Minibinder design against Lentisphaera phosphohistidine phosphatase

Target sequence: MLELIILRHAHAGEALTDFDRPLRGKGREEALQVGKVFEEKNIFPDYALVSPAARTIETYDLASQNWPNCPIVQPRSIYNGSLNSLLEALSEIPEGVQRAIIVAHNPGVSFLAEELNQAHDYLGFSPADWCYMSLNIEKWEDIHPTCATVISYA

Starting binder, an 89-residue minibinder: MSYAERIKELLARQEEAREQGLKDEDELLSILLEARAVKQDAENDGNKRVAKQVNAIAREAARLVADPSDAGQQSELIIQLMRRFVRNN

Predicted complex (target, then binder):
């Protein structure tokens, strides 16, 4: 079994372009708190897919500041990516990765969680919400609808 | 009107408002109130599947009313949920 953490970026502010929108003070506090939650659970990713937008990078950097280091990739395809773009990015995770985190955006993260969840229950993501799942697959290339069970979410 | 026709009218109004340059939140209260009404009517009719599906729309609309930050992403989510509802019903 593999594991996935889906994280929506925290509350963002304004900038000249959407890509450059930074976190707000509230959002930075939220990202730090996400980091603490996973520390308390002793649950850490060994691979990170982070959208290259400023708000998603900042969310991951703050959340992970006390986590063990892991490889980070920033596929442009997951910046405001569709469900299918997110699934494709997840399918490309290298063999040997046991727990990945994806840090991205609505609507994609909400549809991704719903699609993977074997119950197909809609969960919804507010800024900084996360969903932690076990995947009933042995390779990331085998990711498919309904392959996951939700372990916890907030 | 059917559940789907009620949501289809909301979706058409939202898409027309976008074409005319109105902000997505101008229709937000209407979406919230009608989605809640459709949910209540579906519950009264014993249609739990429809009630659950339209509840996703109502919840996301309520979240945007309570917290208008990232309105573009949240509005797009609400629109896609309405489109899916119309397709499935």
């Amino acid at each position: 079994m593999l594991e996935l953490i889906i994280l929506r970026h925290a509350h963002a502010g304004e900038a000249l372009t959407d890509f450059d929108r930074p976190l707000r003070g509230k959002g930075r506090e939220e990202a730090l708190q996400v980091g603490k939650v996973f520390e308390e659970k002793n649950i850490f990713p060994d691979y990170a897919l982070v959208s290259p937008a400023a708000r998603t990078i900042e969310t991951y950097d703050l959340a992970s500041q006390n986590w063990p280091n892991c490889p980070i990739v920033q596929p442009r395809s997951i910046y405001n990516g569709s469900l299918n773009s997110l699934l494709e990015a997840l399918s490309e995770i290298p063999e040997g990765v046991q727990r990945a985190i994806i840090v991205a955006h609505n609507p994609g993260v909400s549809f991704l969680a719903e699609e993977l969840n074997q119950a197909h229950d809609y969960l919804g993501f507010s800024p900084a919400d996360w969903c932690y799942m076990s995947l009933n697959i042995e390779k990331w290339e085998d990711i498919h609808p309904t392959c996951a069970t939700v372990i916890s979410y907030a | 009107m059917s559940y789907a026709e009620r949501i289809k009218e909301l979706l058409a109004r939202q898409e027309e408002a976008r074409e005319q340059g109105l902000k997505d939140e101008d229709e937000l209260l209407s979406i919230l109130l009608e989605a809640r009404a459709v949910k209540q009517d579906a519950e009264n009719d014993g249609n739990k599947r429809v009630a659950k599906q339209v509840n996703a729309i109502a919840r996301e609309a309520a979240r945007l009313v309570a917290d208008p930050s990232d309105a573009g992403q949240q509005s797009e989510l609400i629109i896609q949920l309405m489109r899916r509802f119309v397709r499935n019903n």

The site on the target included a cluster of arginines and histidines (R8, H9, H11, R21, R55 and H105) along with N106, a helical surface formed by P107, S110, F111 and E114, and a loop running from D121 to P127. The starting binder laid helix 3 along that loop and helix 4 against the helical surface. Its D67, D70 and Q73, in the connecting loop and early in helix 4, faced the cluster.

All structures and binding effects described here were computed, and none was measured. Each mutant was made from the baseline, meaning the best design up to that point, and compared with it. Mutations always refer to binder residues.

1. The E60N/R63K/D70H/Q73K mutant was predicted to bind the target far more loosely than the starting design. It could not be placed reliably on the target, so its new contacts were unknown. In the baseline, binder E60 hydrogen-bonded to target Y122, R63 lay against target G124, D70 formed salt bridges with target R8 and R21, and Q73 hydrogen-bonded to target H9. Removing an acid and adding a lysine beside the target's arginines probably worked against binding, though the four mutations were not separated. The baseline stayed as it was.

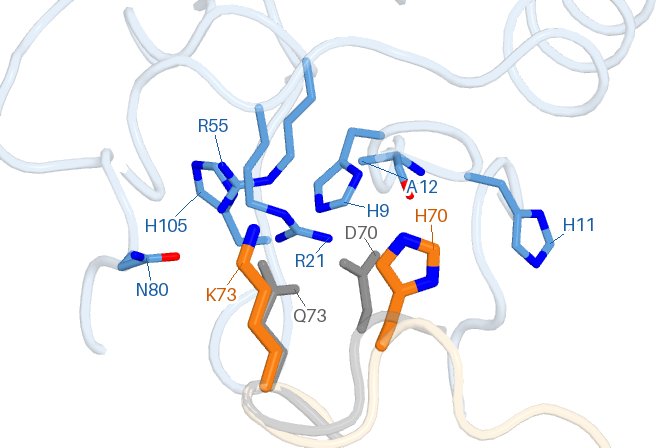
Q73K and D70H laid onto the earlier design's pose near target H9, H11, R21, R55 and H105, with old side chains in gray, new ones in orange and target residues in blue. These views use one predicted model apiece and draw its polar contacts as dashes; some don't hold up in repeat predictions, and the text doesn't count them.

2. With Q14M/Q73E in place, the binder was predicted to bind far better. Position 14, in helix 1, had no steady contact with the target before or after. At position 73, glutamine had offered only a hydrogen bond to target H9. Glutamate formed salt bridges with target R8 and R55, hydrogen-bonded to H9, H105 and the backbone of N106, and nestled against those last three residues. Binder S69 also gained a hydrogen bond to target R24. A carboxylate suits a pocket of arginines and histidines, much as a phosphate would, so Q73E was the likelier cause, although it was not tested alone. This mutant became the baseline.

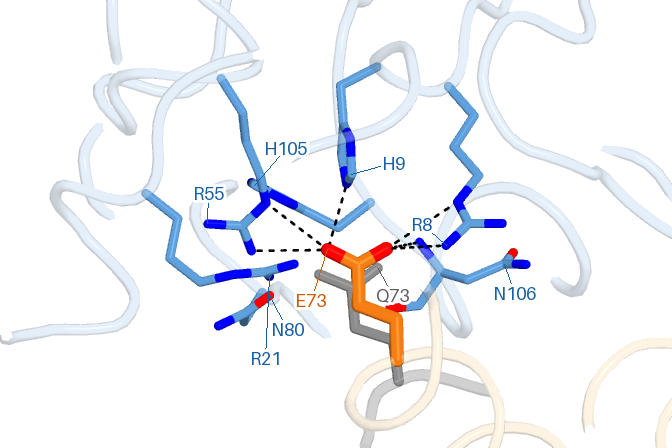
Q73E among target R8, H9, R21, R55, H105 and N106.

3. Against the new baseline, D67T/E73L came out far worse in predicted binding, and the computed complex was too uncertain to read. Binder D67, in the loop, had hydrogen-bonded to target H11, while E73 had anchored helix 4 in the basic pocket. Leucine can form neither salt bridges nor side-chain hydrogen bonds, so it probably left the pocket's polar groups without a partner. D67T may have added to the loss. Neither mutation was kept.

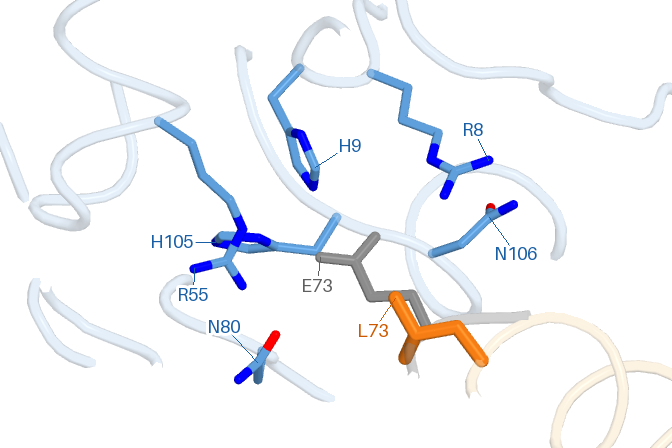
E73L with target R8, H9, R55, H105 and N106.

4. For S69E/E73N, the prediction was worse binding. In the binder's loop, E69 replaced serine's hydrogen bond to target R24 with salt bridges to R24 and K26. Binder R63 also gained hydrogen bonds to target S126, Y153 and the backbone of L123. However, N73, shorter than glutamate and uncharged, only grazed target R8 and R21. The added contacts elsewhere apparently did not make up for those lost in the pocket, and the baseline was retained.

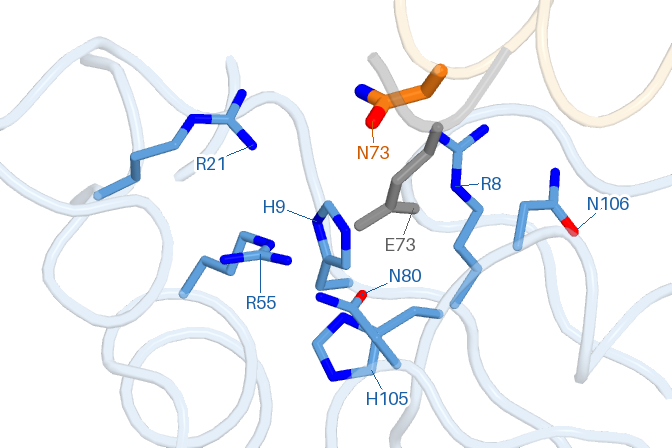
E73N beside target R8, H9, R21, R55, H105 and N106.

5. The R59A/E73H/Q80A/L81I change sharply decreased the binder's predicted affinity and left no dependable model of the complex. Binder R59, in helix 3, had only brushed target Y122 and L123. In helix 4, Q80 had rested on target F111, and L81 on both F111 and Y122. The mutant shortened or reshaped the side chains covering these aromatic rings and also removed the negative charge at 73. Either could explain the drop, and the mutations were discarded.

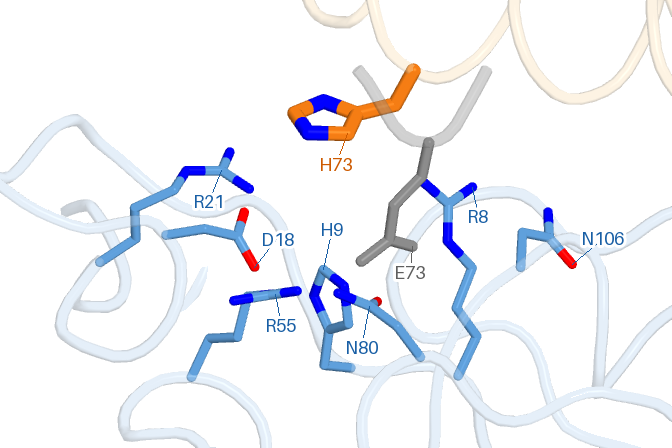
E73H with target R8, H9, R21, R55 and N106.

6. A56S/R63K/D70L/L77Q was modelled as binding much more loosely. Binder S56 still lay against target Y122, as alanine had, and K63 hydrogen-bonded to target S126, which arginine had only skimmed. L70 gave up the salt bridge with target R8 and leaned on P127 instead. Q77 traded leucine's nonpolar contact with target F111 for hydrogen bonds to N106, S110 and Y122, while staying against P107. Binder E73 also lost some of its hold on target H105 and N106. The new hydrogen bonds seemed a poor exchange for a charge pair and a hydrophobic contact. The baseline did not change.

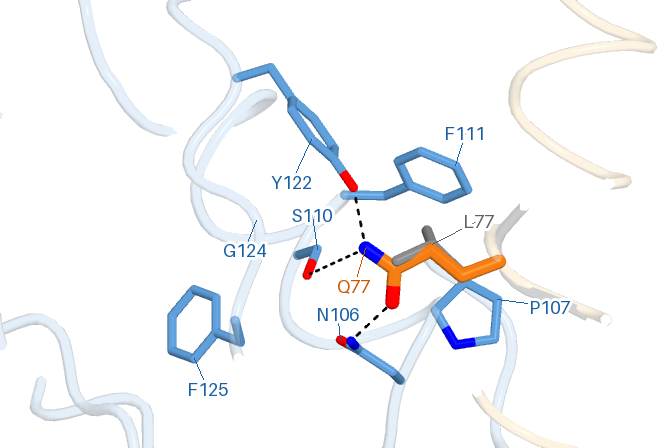
L77Q among target N106, P107, S110, F111 and Y122.

7. Carrying A56R/E60R/R63K/E73I, the binder was expected to bind far worse, and its position on the target was unresolved. In helix 3, A56 and E60 had both sat against target Y122, with E60 also hydrogen-bonded to it. Long arginines may have fitted poorly there, while isoleucine at 73 offered the basic pocket no charge. The conservative R63K affected only a glancing contact with the target's loop. The effects could not be told apart, and nothing was carried forward.

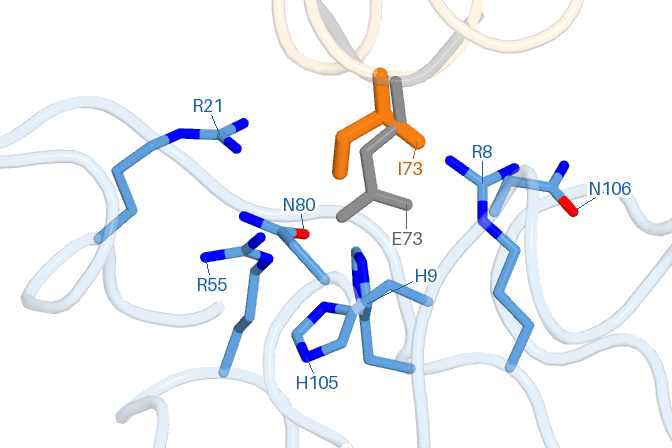
E73I laid onto the earlier design's pose near target R8, H9, R55, H105 and N106.

8. Relative to the baseline, K52P/E60P/S69A/L81E gave far worse predicted binding and no trustworthy binding geometry. It removed the side chains behind binder K52's salt bridge with target D121, E60's hydrogen bond to Y122 and S69's hydrogen bond to R24. The two prolines may have distorted helix 3, and L81E put a charge where leucine had met target F111 and Y122. Binder E73 was untouched, so that anchor alone was evidently not enough. The baseline stood.

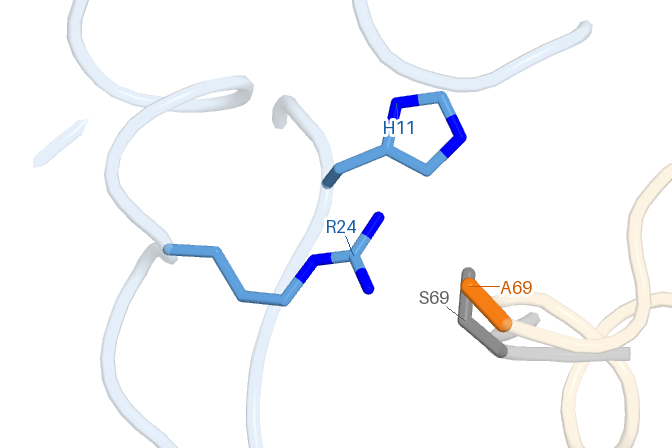
S69A laid onto the earlier design's pose near target H11 and R24.

9. The forecast for K52M/L81Q was much worse binding. Binder M52, in helix 3, lost lysine's salt bridge with target D121 and found no lasting replacement. Q81 stayed against target F111 but met Y122 through a hydrogen bond in place of leucine's nonpolar contact, and binder R84 came to rest on F111. A polar amide probably suited this aromatic patch less well than leucine, though the lost salt bridge could also have mattered. Both mutations were dropped.

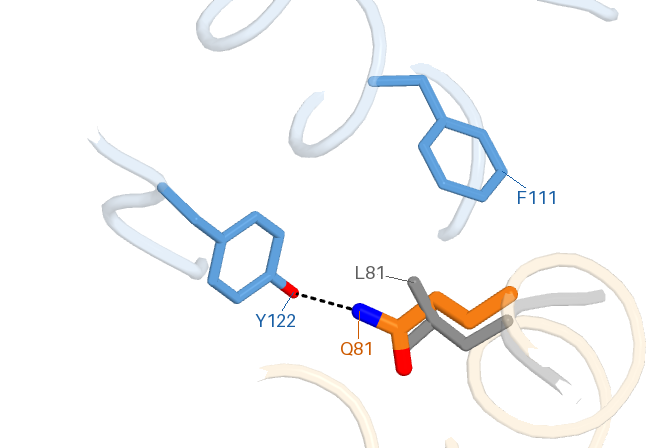
L81Q beside target F111 and Y122.

10. The single mutation Q74D increased the binder's predicted affinity. Glutamine at this helix 4 position had made only slight contact with target R8 and N106, whereas aspartate formed a salt bridge with R8. The backbone of binder S69 gained a hydrogen bond to target R21 as its bond to R24 disappeared, and binder L77 settled against target S110. The improvement belonged to Q74D, most likely because the basic cluster could use another negative charge. This mutant became the baseline.

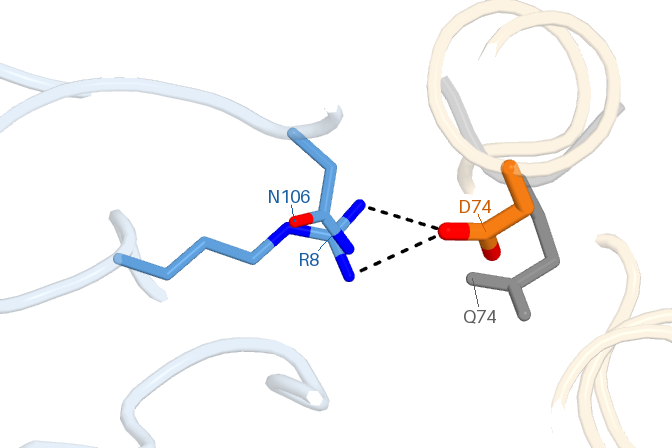
Q74D beside target R8 and N106.

11. R59K/D70E/E73Q/E76R was predicted to bind more loosely. Binder K59 kept a hydrogen bond to the backbone of target L123, and R76 lay on target P107 as glutamate had. The longer E70 touched target H9 and kept the salt bridge with R21, but lost the one with R8. Q73 hydrogen-bonded to target R8, H9 and the backbone of N106, yet could not form glutamate's salt bridges. Although binder D74 gained a hydrogen bond to target N106, the reduced charge pairing probably counted for more. The baseline was kept.

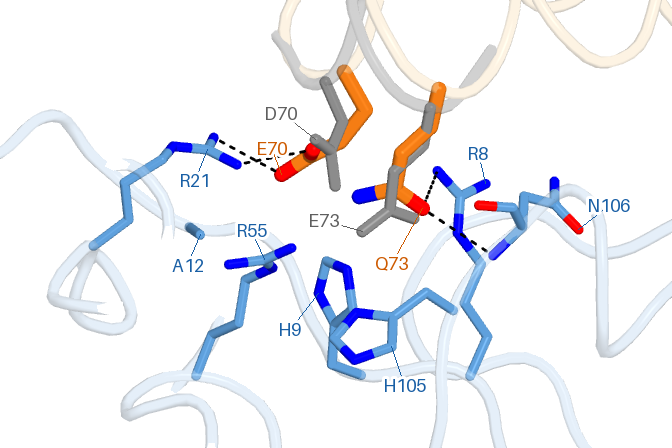
E73Q and D70E among target R8, H9, R21, R55, H105 and N106.

12. With D70N/D74T, computed binding was far worse. Binder N70 lost the salt bridges with target R8 and R21 and stayed only loosely near them, and T74 had no steady contact. Nearby, binder S69 lost its backbone hydrogen bond to target R21, and E73 lost contact with target H105. Both replacements were close to aspartate in size but neutral, which suggested that the cluster needed charge as well as polarity. Neither was adopted.

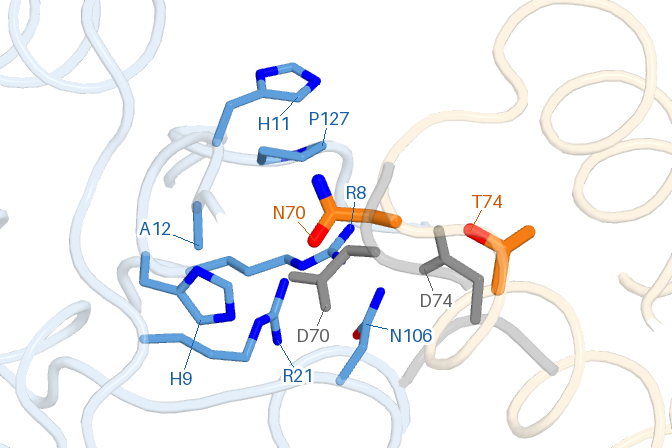
D70N and D74T near target R8, H9, H11, R21 and N106.

13. Compared with the baseline, E60K/E73D/Q80R/L81M was far worse in the prediction, with no reliable placement on the target. It reversed the charge of binder E60, which had hydrogen-bonded to target Y122, shortened the acid in the pocket, and altered both Q80 and L81 where they met target F111. With no new contacts to inspect, the loss could not be assigned to any one mutation. The baseline remained.

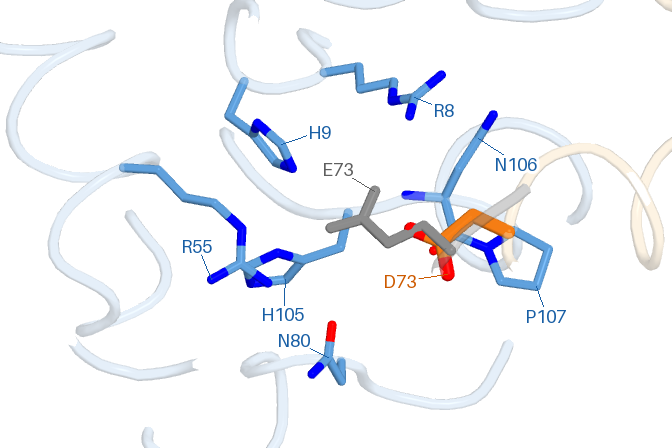
E73D with target R8, H9, R55, H105, N106 and P107.

14. For L32A/N55D/A56P/E73D, the prediction was better binding. Binder positions 32, in helix 2, and 55, in helix 3, made no steady target contact in either form, and P56 lay against target Y122 as alanine had. The shorter D73 kept the salt bridge with target R55 and contact with N106, but gave up R8, H9 and H105. Binder D74 gained a hydrogen bond to target N106, and R59 gained one to the backbone of Y122. These contacts did not clearly explain the improvement, and no mutation was isolated. The result did suggest that E73D alone had not caused the previous mutant's drop. All four mutations entered the baseline.

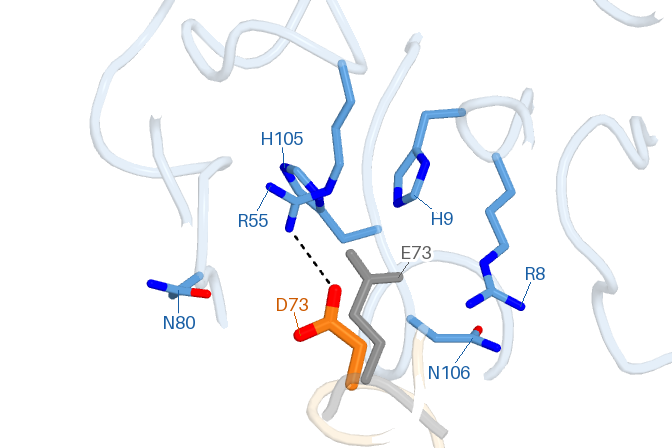
E73D beside target R8, H9, R55, H105 and N106.

15. On its own, D74I greatly decreased predicted affinity. Aspartate had formed a salt bridge with target R8 and a hydrogen bond to N106, while isoleucine made no lasting contact. Binder D73 picked up a salt bridge with target R8, but D70 lost its links to H9 and R21, and the backbone of S69 lost its bond to R21. D74 therefore seemed to steady the neighboring loop as well as pair with R8. The mutation was not kept.

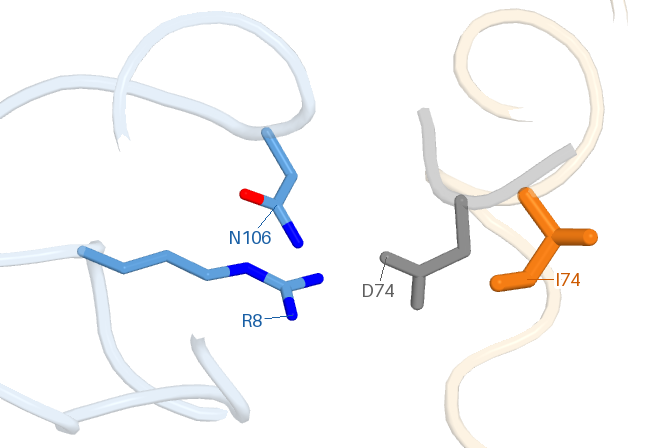
D74I beside target R8 and N106.

The best design overall was mutant 14, which differed from the start by Q14M/L32A/N55D/A56P/Q73D/Q74D. It was predicted to bind far better than the starting binder, and its interface was modelled with confidence.

Final sequence: MSYAERIKELLARMEEAREQGLKDEDELLSIALEARAVKQDAENDGNKRVAKQVDPIAREAARLVADPSDAGDDSELIIQLMRRFVRNN

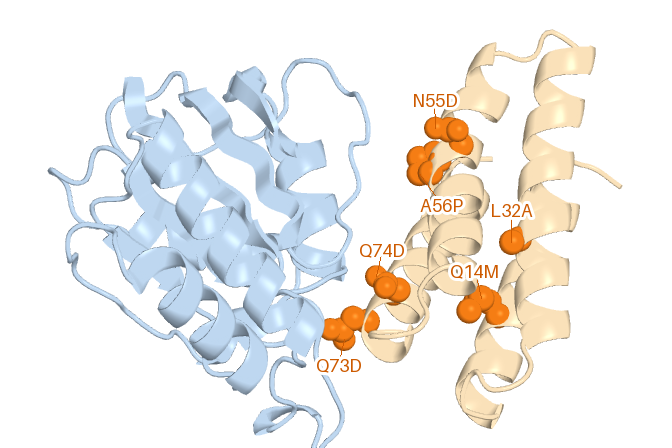
The whole final complex, with the target in pale blue, the binder in pale orange and the side chains that differ from the start as orange spheres.

Above all, the predictions favored acidic side chains at binder positions 70, 73 and 74, facing target R8, R21 and R55. Aspartate served at 70 and 74, and either glutamate or aspartate at 73. The evidence was cleanest at 74, the only position mutated alone. Every mutant that replaced one of these acids with a neutral or basic residue fared worse, even when it gained hydrogen bonds elsewhere.

The predictions also favored keeping leucines at binder 77 and 81 against target P107, F111 and Y122, with a compact residue at 56 and glutamate at 60 beside Y122, though these positions were only changed in combination. Around the edges of the final interface, binder R59 and R63 hydrogen-bonded to the target's Y122 to S126 stretch, D67 to target H11, and R84 paired with target E114. The changes to avoid, on this computed evidence, were removing negative charge from the contacts with the basic cluster and putting polar or charged side chains in place of the leucines on the aromatic patch.